Scientist: One arginine stands out on our target, ribosomal protein L7Ae from Veillonellaceae, where it meets both acidic and nonpolar side chains of an 85-residue minibinder.

The target sequence is MTNDKILNLLGLAYRAGKTICGAAAAEQQIKKKSARLLFLAGDCGATNEERYLRLSTQNRIKVIRTYSKEELGRALGRSQTAIVVLTDKGFAEAVSKAVQKMD

The starting binder is MKNKAKEKLKKAVEYFKKTGKLSDKFVDFMIDLIVGLKDLITGPEFEELDDLYENVLGANSVEELEERYEKFMNLVFEAIKKVRQ

Backbone model:
């Protein structure tokens, strides 16, 4: 649907059962050491931003901040979501490489 | 439990007025409730609680915080009642 490679990779990861959506669910994945990469919406609000950036730094998880809640939700067939975790190393590496090429 | 929920909100409002954010203790309280219910409710019910929780964290005013927290806690109380049937 989108020309955005990163959002397309997120959609593929979702269909493969390799995503976890939602702030509380994401935090549990981070605690279990199952989170490989975090999408955190740029419009997620100050508490979400402060808390999940800190948790990601503490656990050395790469964070993608460039998408809105609507963009992230759409990739997962939802209206919106603030937080999505990739649980698969392969998808996380593909996203990371795609981000590096854009910069 | 309802009195504890009201006490937590009162402290959260005070902190929000000073910082524009919610404290880790207040956030942890809500997460502990969701996690405690996780294995006792359906997947869709868990997702609804997580959505309401996210909305509380996204509040931009005291009024939004109070309204969203009330919705979240009401669903928590209904889930607890349902599990105790």
């Amino acid at each position: 649907m989108t020309n955005d490679k990163i959002l397309n990779l997120l959609g593929l990861a979702y269909r493969a059962g390799k995503t976890i959506c939602g702030a509380a669910a994401a935090e549990q994945q981070i605690k279990k050491k199952s989170a490989r990469l975090l999408f955190l919406a740029g419009d997620c609000g100050a508490t979400n931003e402060e808390r999940y950036l800190r948790l990601s730094t503490q656990n050395r998880i790469k964070v993608i901040r460039t998408y809105s809640k609507e963009e992230l939700g759409r990739a997962l067939g939802r209206s919106q979501t603030a937080i999505v975790v990739l649980t698969d190393k392969g998808f996380a590496e593909a996203v990371s490489k795609a981000v590096q090429k854009m910069d | 439990m309802k009195n504890k929920a009201k006490e937590k909100l009162k402290k959260a409002v005070e902190y929000f007025k000073k910082t524009g954010k919610l404290s880790d203790k207040f956030v942890d309280f809500m997460i502990d409730l969701i996690v405690g219910l996780k294995d006792l409710i359906t997947g869709p019910e868990f997702e609804e609680l997580d959505d309401l929780y996210e909305n509380v964290l996204g509040a931009n005013s005291v009024e939004e915080l109070e309204e969203r927290y009330e919705k979240f806690m009401n669903l928590v109380f209904e889930a607890i009642k349902k599990v105790r049937q």

Colleague: That is the target's Arg51. All the structures and binding effects here are model predictions, so experiments might show something different. Each round compares an edit with the parent sequence, the best binder so far.

Scientist: Binder Asp50, in helix 3, rests against target Gly22 and Ala24 and hydrogen-bonds to the backbone of Ala23, Ala24 and Ala25. Does the Asp50 to Leu variant lose affinity?

Colleague: Yes, the predicted loss is large, and no reliable bound arrangement emerges. The carboxylate probably caps the exposed backbone amides at the start of a target helix, which leucine cannot do.

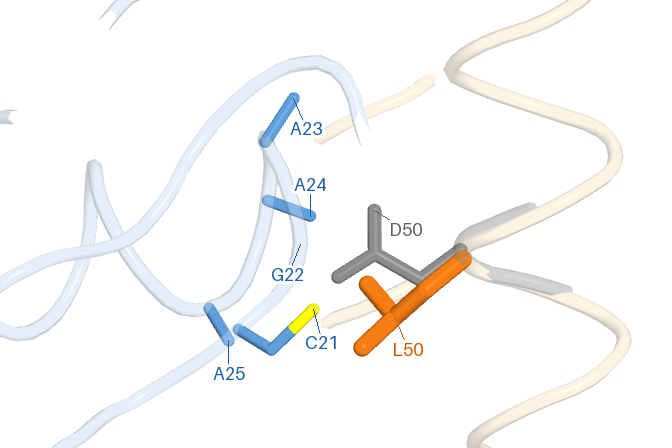
Asp50 to Leu laid onto the parent's pose, with the old side chain gray, the new one orange and target Cys21 through Ala25 blue. In every panel, a dashed line is a polar contact in that particular model; the description keeps to bonds found in a majority of the models.

Scientist: Binder Leu22, in a loop, hydrogen-bonds through its backbone to target Thr47. Does Leu22 to Tyr make binding less effective?

Colleague: No, it is predicted to be about equally effective, and the parent sequence stays. Tyrosine keeps the backbone bond and leans on Thr47. Elsewhere, binder Lys38 gains a bond to target Gln28, while contacts with target Tyr52 and Asn48 disappear, so the changes may cancel.

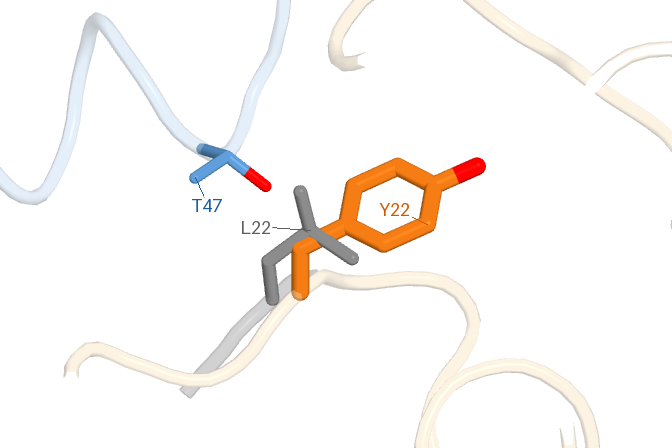
Leu22 to Tyr beside target Thr47.

Scientist: Would Asp50 to Arg, replacing the binder aspartate that holds the target's alanine backbone, outcompete the parent sequence?

Colleague: No, it would be expected to lose badly. Its placement on the target is uncertain. Like leucine, arginine cannot accept those hydrogen bonds, and positive charge probably suits the start of a helix poorly.

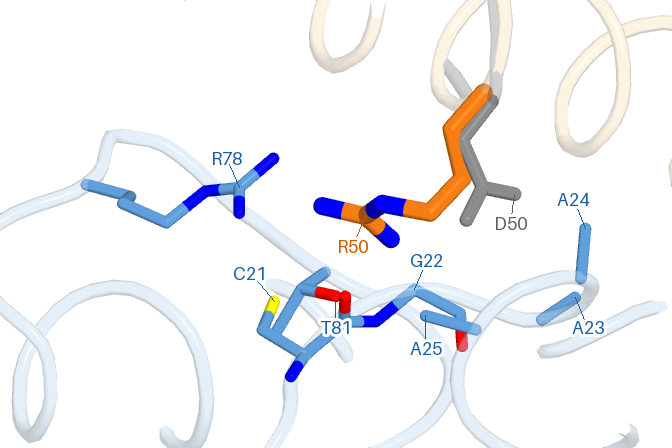
Asp50 to Arg laid onto the parent's pose, with target Cys21 through Ala25, Arg78 and Thr81.

Scientist: Binder Asp24, in helix 2, forms salt bridges with target Arg51 and Arg54 but lies near the negative Glu50. Tell me whether Asp24 to Trp affects binding.

Colleague: It seems to: predicted binding weakens. Tryptophan lies against both arginines, but that contact apparently cannot repay the lost salt bridges, even with the nearby repulsion removed.

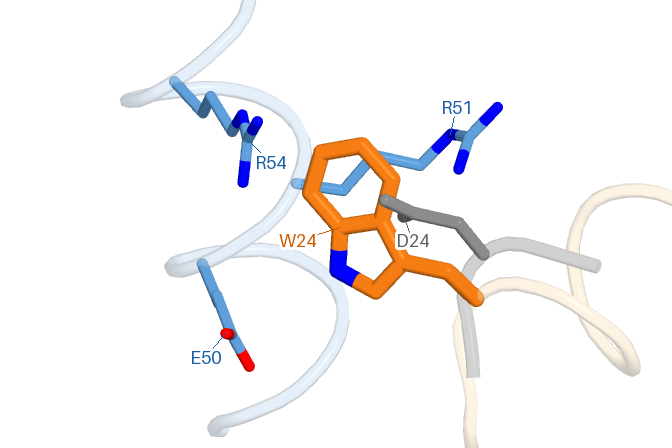
Asp24 to Trp with target Glu50, Arg51 and Arg54.

Scientist: One turn along, binder Asp28 also pairs with target Arg51, close to the target's Glu27. Does the Asp28 to Trp variant lose affinity?

Colleague: Yes, computed affinity falls sharply, with no dependable binding pose. Losing the charge pair is a likely cause, and the bulky ring may add to the cost.

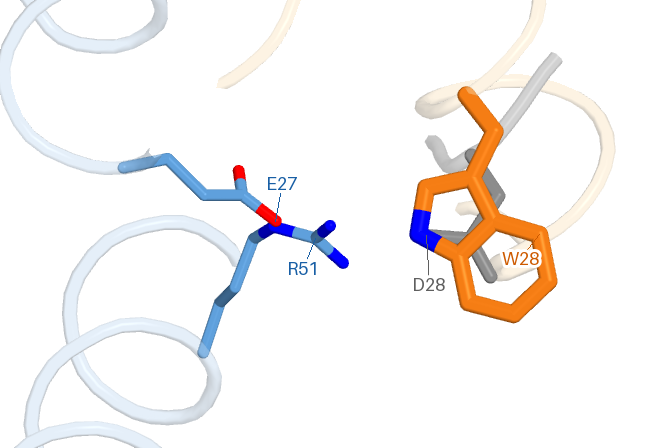
Asp28 to Trp with target Glu27 and Arg51.

Scientist: Back at the binder aspartate facing target Ala23 through Ala25, does Asp50 to Val make binding less effective?

Colleague: Yes, far less effective in the prediction, which cannot place the binder with confidence. Valine is compact, so excess length alone is an unlikely explanation. All three replacements lack the carboxylate that meets the target's backbone.

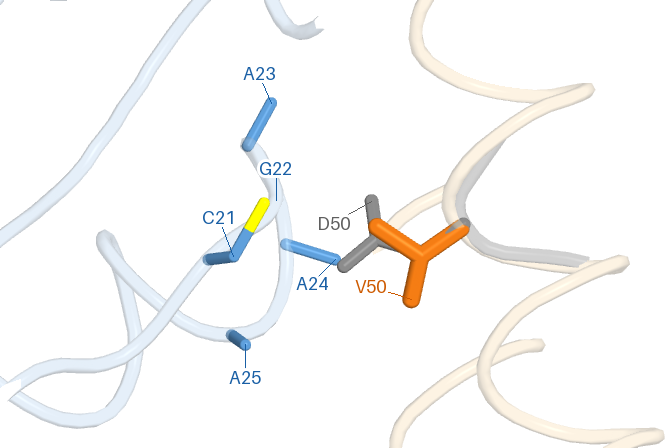
Asp50 to Val laid onto the parent's pose, with target Cys21 through Ala25.

Scientist: Binder Glu54, in helix 3, bonds to the backbone of target Ala23 and sits against Ala23 and Ala82. Would Glu54 to Val outcompete the parent sequence?

Colleague: No, it is predicted to lose. Valine only grazes target Ala23 and Asn48. It cannot make the hydrogen bond and seems too short to preserve the packing.

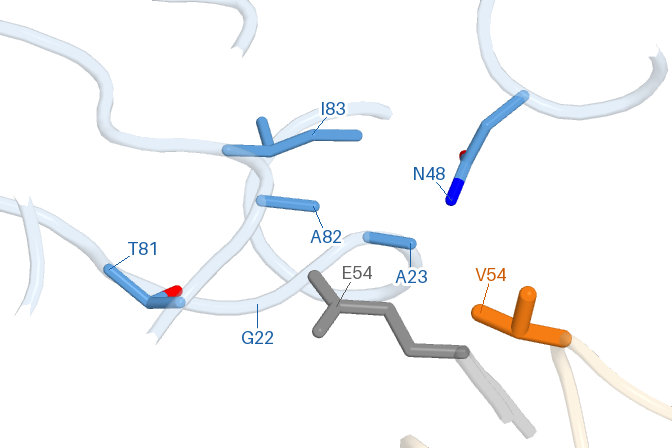
Glu54 to Val with target Ala23, Asn48, Thr81 and Ala82.

Scientist: Tell me whether Glu54 to Tyr, at that same contact with target Ala23 and Ala82, affects binding.

Colleague: It seems to: modelled binding weakens greatly, and the pose becomes unreliable. Together with valine, this suggests that the site prefers a slender, flexible side chain with an acidic tip.

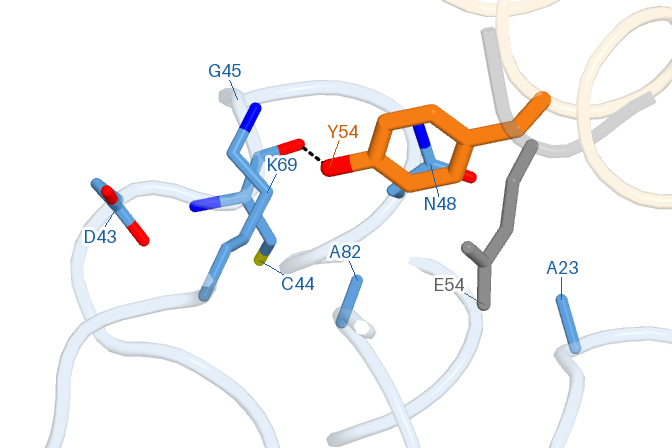
Glu54 to Tyr with target Ala23, Asn48, Lys69 and Ala82.

Scientist: Binder Gly58, farther along helix 3, just brushes target Cys44 and Asn48. Does the Gly58 to Asp variant lose affinity?

Colleague: No, it gains predicted affinity, and Asp58 enters the parent sequence. It hydrogen-bonds to target Asn48 and the Gly45 backbone, and forms a salt bridge with Lys69. The gain probably comes from reaching polar partners that glycine leaves unused.

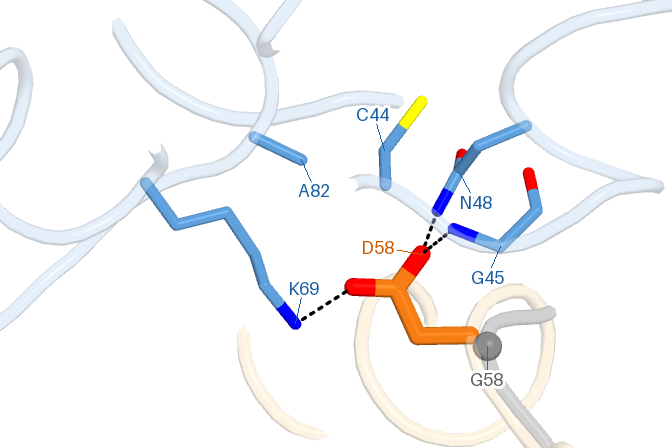
Gly58 to Asp with target Cys44, Gly45, Asn48 and Lys69.

Scientist: Binder Val27, in helix 2, nestles against target Arg51. Does Val27 to Lys make binding less effective?

Colleague: Yes, much less effective by prediction, and no trustworthy complex emerges. Lysine probably trades a snug nonpolar contact for repulsion from the arginine.

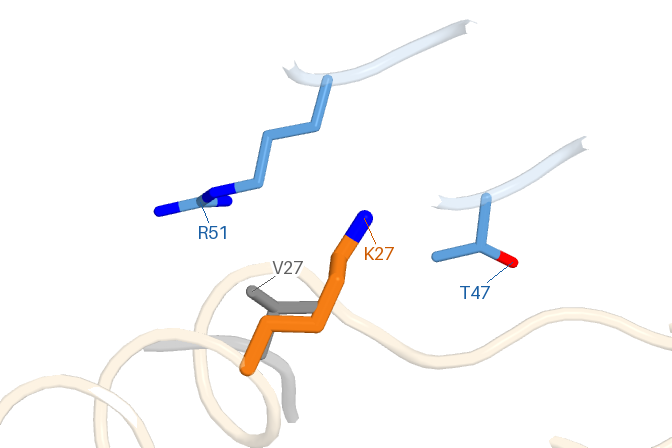
Val27 to Lys with target Thr47 and Arg51.

Scientist: Binder Glu47, in helix 3, has no consistent contact with the target. Would Glu47 to Gln outcompete the parent sequence?

Colleague: Yes, plausibly it would: predicted binding improves, so Gln47 is carried forward with Asp58. It hydrogen-bonds to the backbone of target Cys21. An amide can donate a hydrogen bond where a carboxylate cannot, which may explain the gain.

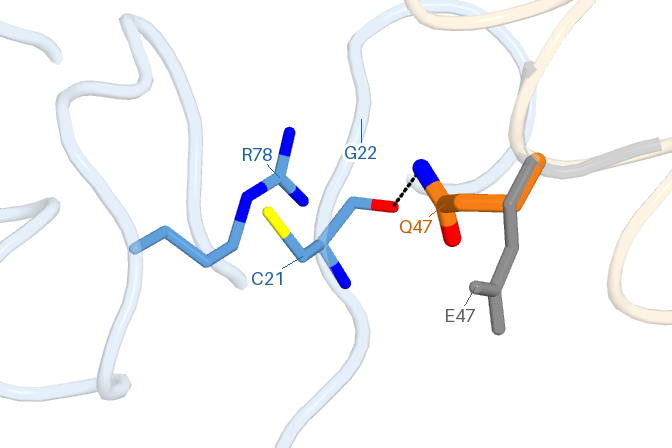
Glu47 to Gln with target Cys21, Gly22 and Arg78.

Scientist: Binder Lys8, in helix 1, makes no lasting target contact. Tell me whether Lys8 to Glu affects binding.

Colleague: It seems to: computed binding weakens. Glutamate makes no lasting contact either, so the interface contacts don't explain this round.

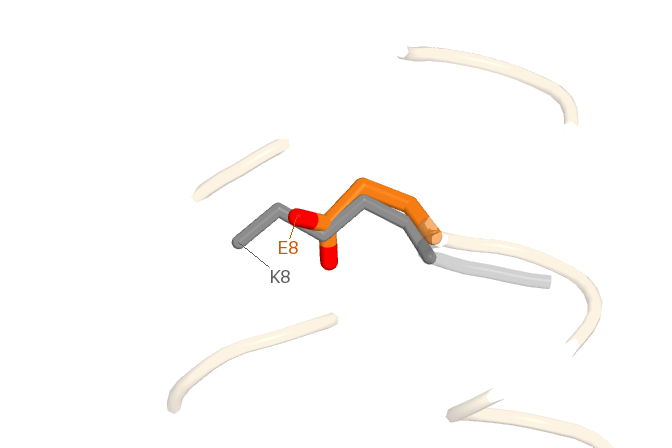
Lys8 to Glu, with no target residue near enough to be drawn.

Scientist: Binder Leu22 now rests against target Thr47 as well as making its backbone bond. Does the Leu22 to Phe variant lose affinity?

Colleague: Yes, predicted affinity is lost. Both Thr47 contacts survive, but others shift. Binder Tyr53 loses target Ala24 and Tyr52, binder Glu54 trades packing against Ala23 for a bond to Asn48, and binder Ile31 meets target Ala24. The cost may be indirect, though it is unclear why tyrosine is tolerated in the earlier parent.

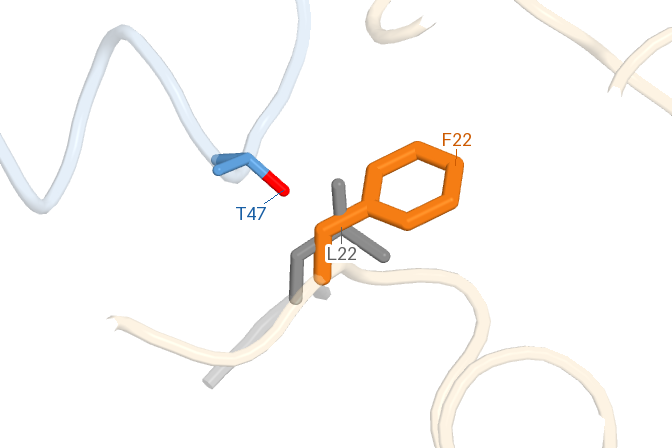
Leu22 to Phe beside target Thr47.

Scientist: Binder Leu57, in helix 3, lies across target Thr47 and Asn48. Would Leu57 to Phe outcompete the parent sequence?

Colleague: No, it is expected to lose by a wide margin. The ring keeps only Asn48. Binder Asp58 also loses its bond to that residue, and binder Glu54 leaves target Ala82. The larger, stiffer side chain may unsettle its neighbours.

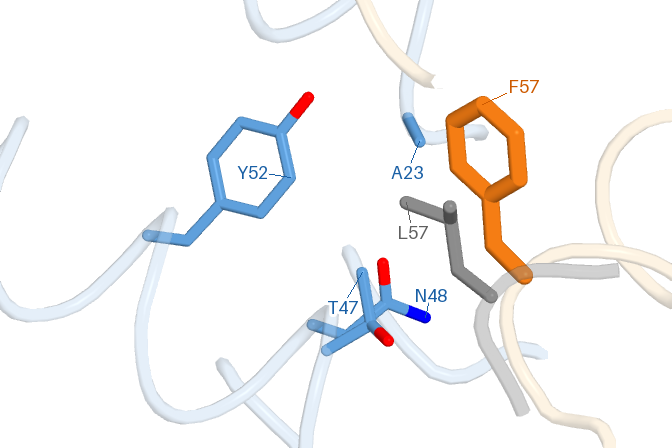
Leu57 to Phe with target Ala23, Thr47, Asn48 and Tyr52.

Scientist: Tell me whether Asp28 to Tyr, at the binder's salt bridge to target Arg51, affects binding.

Colleague: It seems to: predicted binding is much weaker. Tyrosine scarcely meets Arg51, and binder Tyr53 loses its bond to target Tyr52. As with tryptophan, a ring appears to be a poor substitute for the small, charged partner.

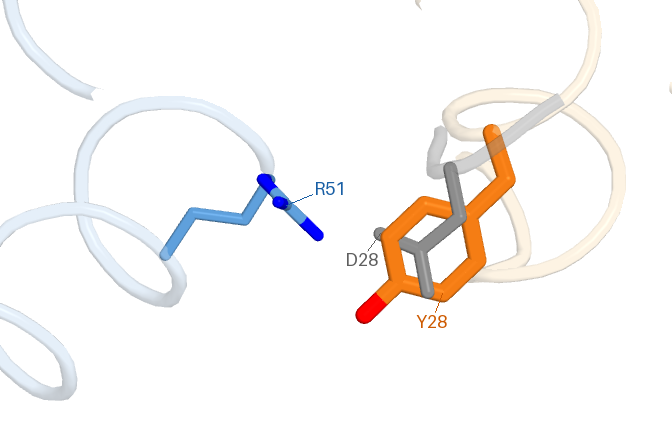
Asp28 to Tyr beside target Arg51.

Scientist: Binder Asp58 has its polar contacts with target Gly45, Asn48 and Lys69. Does the Asp58 to Leu variant lose affinity?

Colleague: Yes, a great deal in the model. Leucine touches target Cys44 and Lys69, but the hydrogen bonds and salt bridge vanish, and binder Tyr53 and Glu54 lose contacts too. Aspartate's advantage over glycine therefore seems to depend on its chemistry more than on filling space.

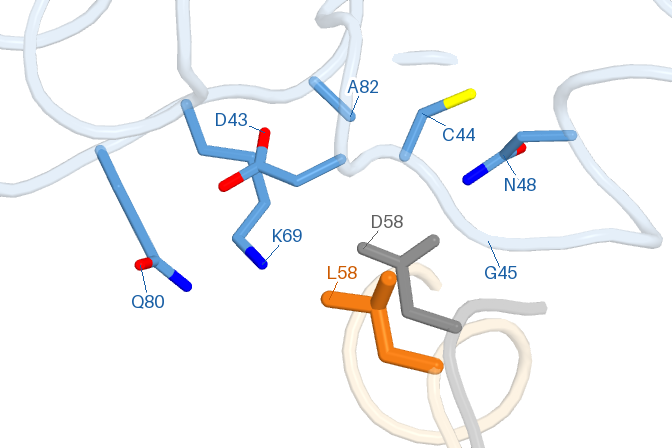
Asp58 to Leu with target Cys44, Gly45, Asn48 and Lys69.

Scientist: Binder Tyr53, in helix 3, covers target Ala23 and Ala24 and hydrogen-bonds to Tyr52. Does Tyr53 to Arg make binding less effective?

Colleague: Yes, it is predicted to be far less effective. Arginine retains only Ala23, while binder Asp50 and Glu54 lose bonds to the backbone of target Ala25 and Ala23, respectively. The ring probably both covers the alanines and steadies the neighbouring acids.

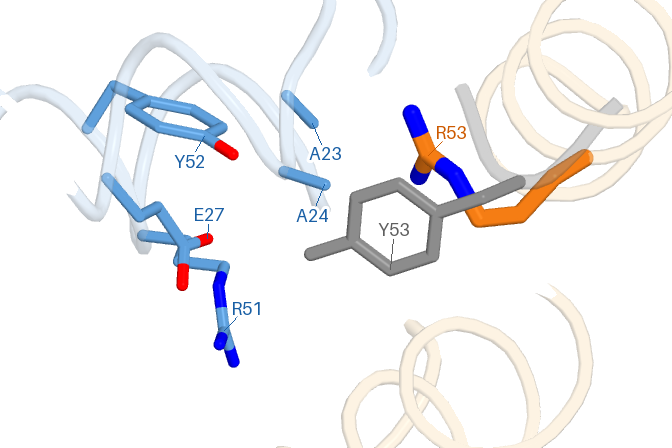
Tyr53 to Arg with target Ala23, Ala24, Arg51 and Tyr52.

Scientist: Binder Ile31, in helix 2, only skims target Glu27, Gln28, Arg51 and Tyr52. Would Ile31 to Phe outcompete the parent sequence?

Colleague: Yes, plausibly it would, with a large predicted gain, so Phe31 is kept. It settles against target Ala24, Glu27 and Gln28, and binder Lys38 gains a bond to Gln28. The ring likely fills space that isoleucine leaves open. Binder Tyr53 loses its bond to target Tyr52, suggesting that this bond is dispensable.

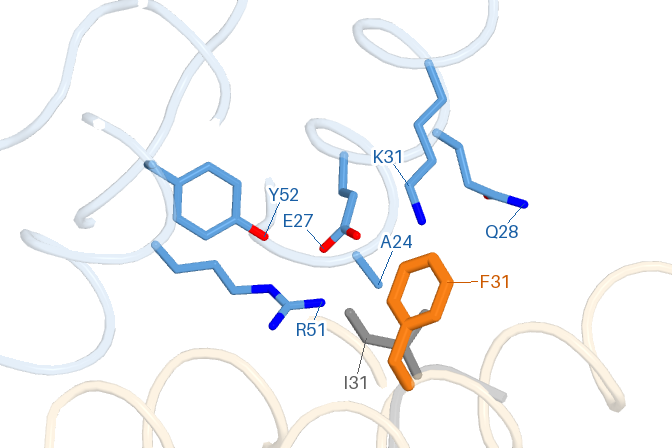
Ile31 to Phe with target Ala24, Glu27, Gln28, Arg51 and Tyr52.

Scientist: Which design ranks best overall?

Colleague: The one combining Gly58 to Asp, Glu47 to Gln and Ile31 to Phe. It is predicted to bind far better than the start, and its interface is modelled with confidence.

Its sequence is MKNKAKEKLKKAVEYFKKTGKLSDKFVDFMFDLIVGLKDLITGPEFQELDDLYENVLDANSVEELEERYEKFMNLVFEAIKKVRQ

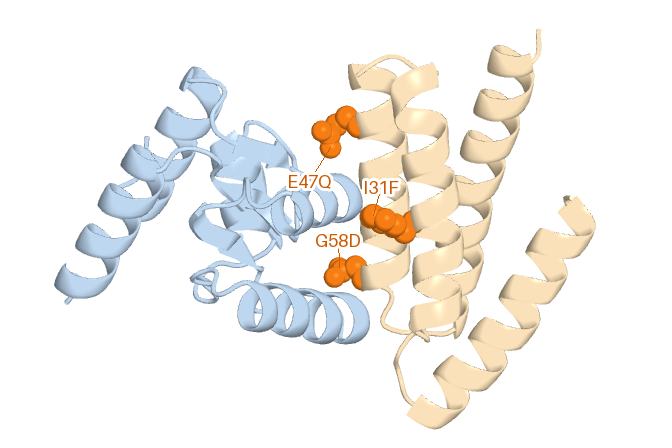
The whole final complex, with the target pale blue, the binder pale orange and the side chains that differ from the start as orange spheres.

Scientist: So what does this target want from a binder?

Colleague: On binder helix 3, the predictions favor polar side chains that meet the target's backbone: Gln47 at Cys21, Asp50 at Ala23 through Ala25, Glu54 at Ala23 and Ala82, and Asp58 at Gly45, where it also reaches Asn48 and Lys69. On helix 2, they favor Asp24 and Asp28 as acidic partners for target Arg51, with nonpolar Val27 alongside.

The preferred packing depends on position. Binder Phe31 suits the surface around target Ala24 and Gln28, binder Tyr53 covers the target's alanines, and leucine does better than phenylalanine at binder positions 22 and 57. The predictions argue against swapping the interface acids for nonpolar or aromatic side chains, and against positive charge at binder positions 27, 50 and 53. They also favor keeping binder Lys8 over glutamate, even though it lies outside the interface.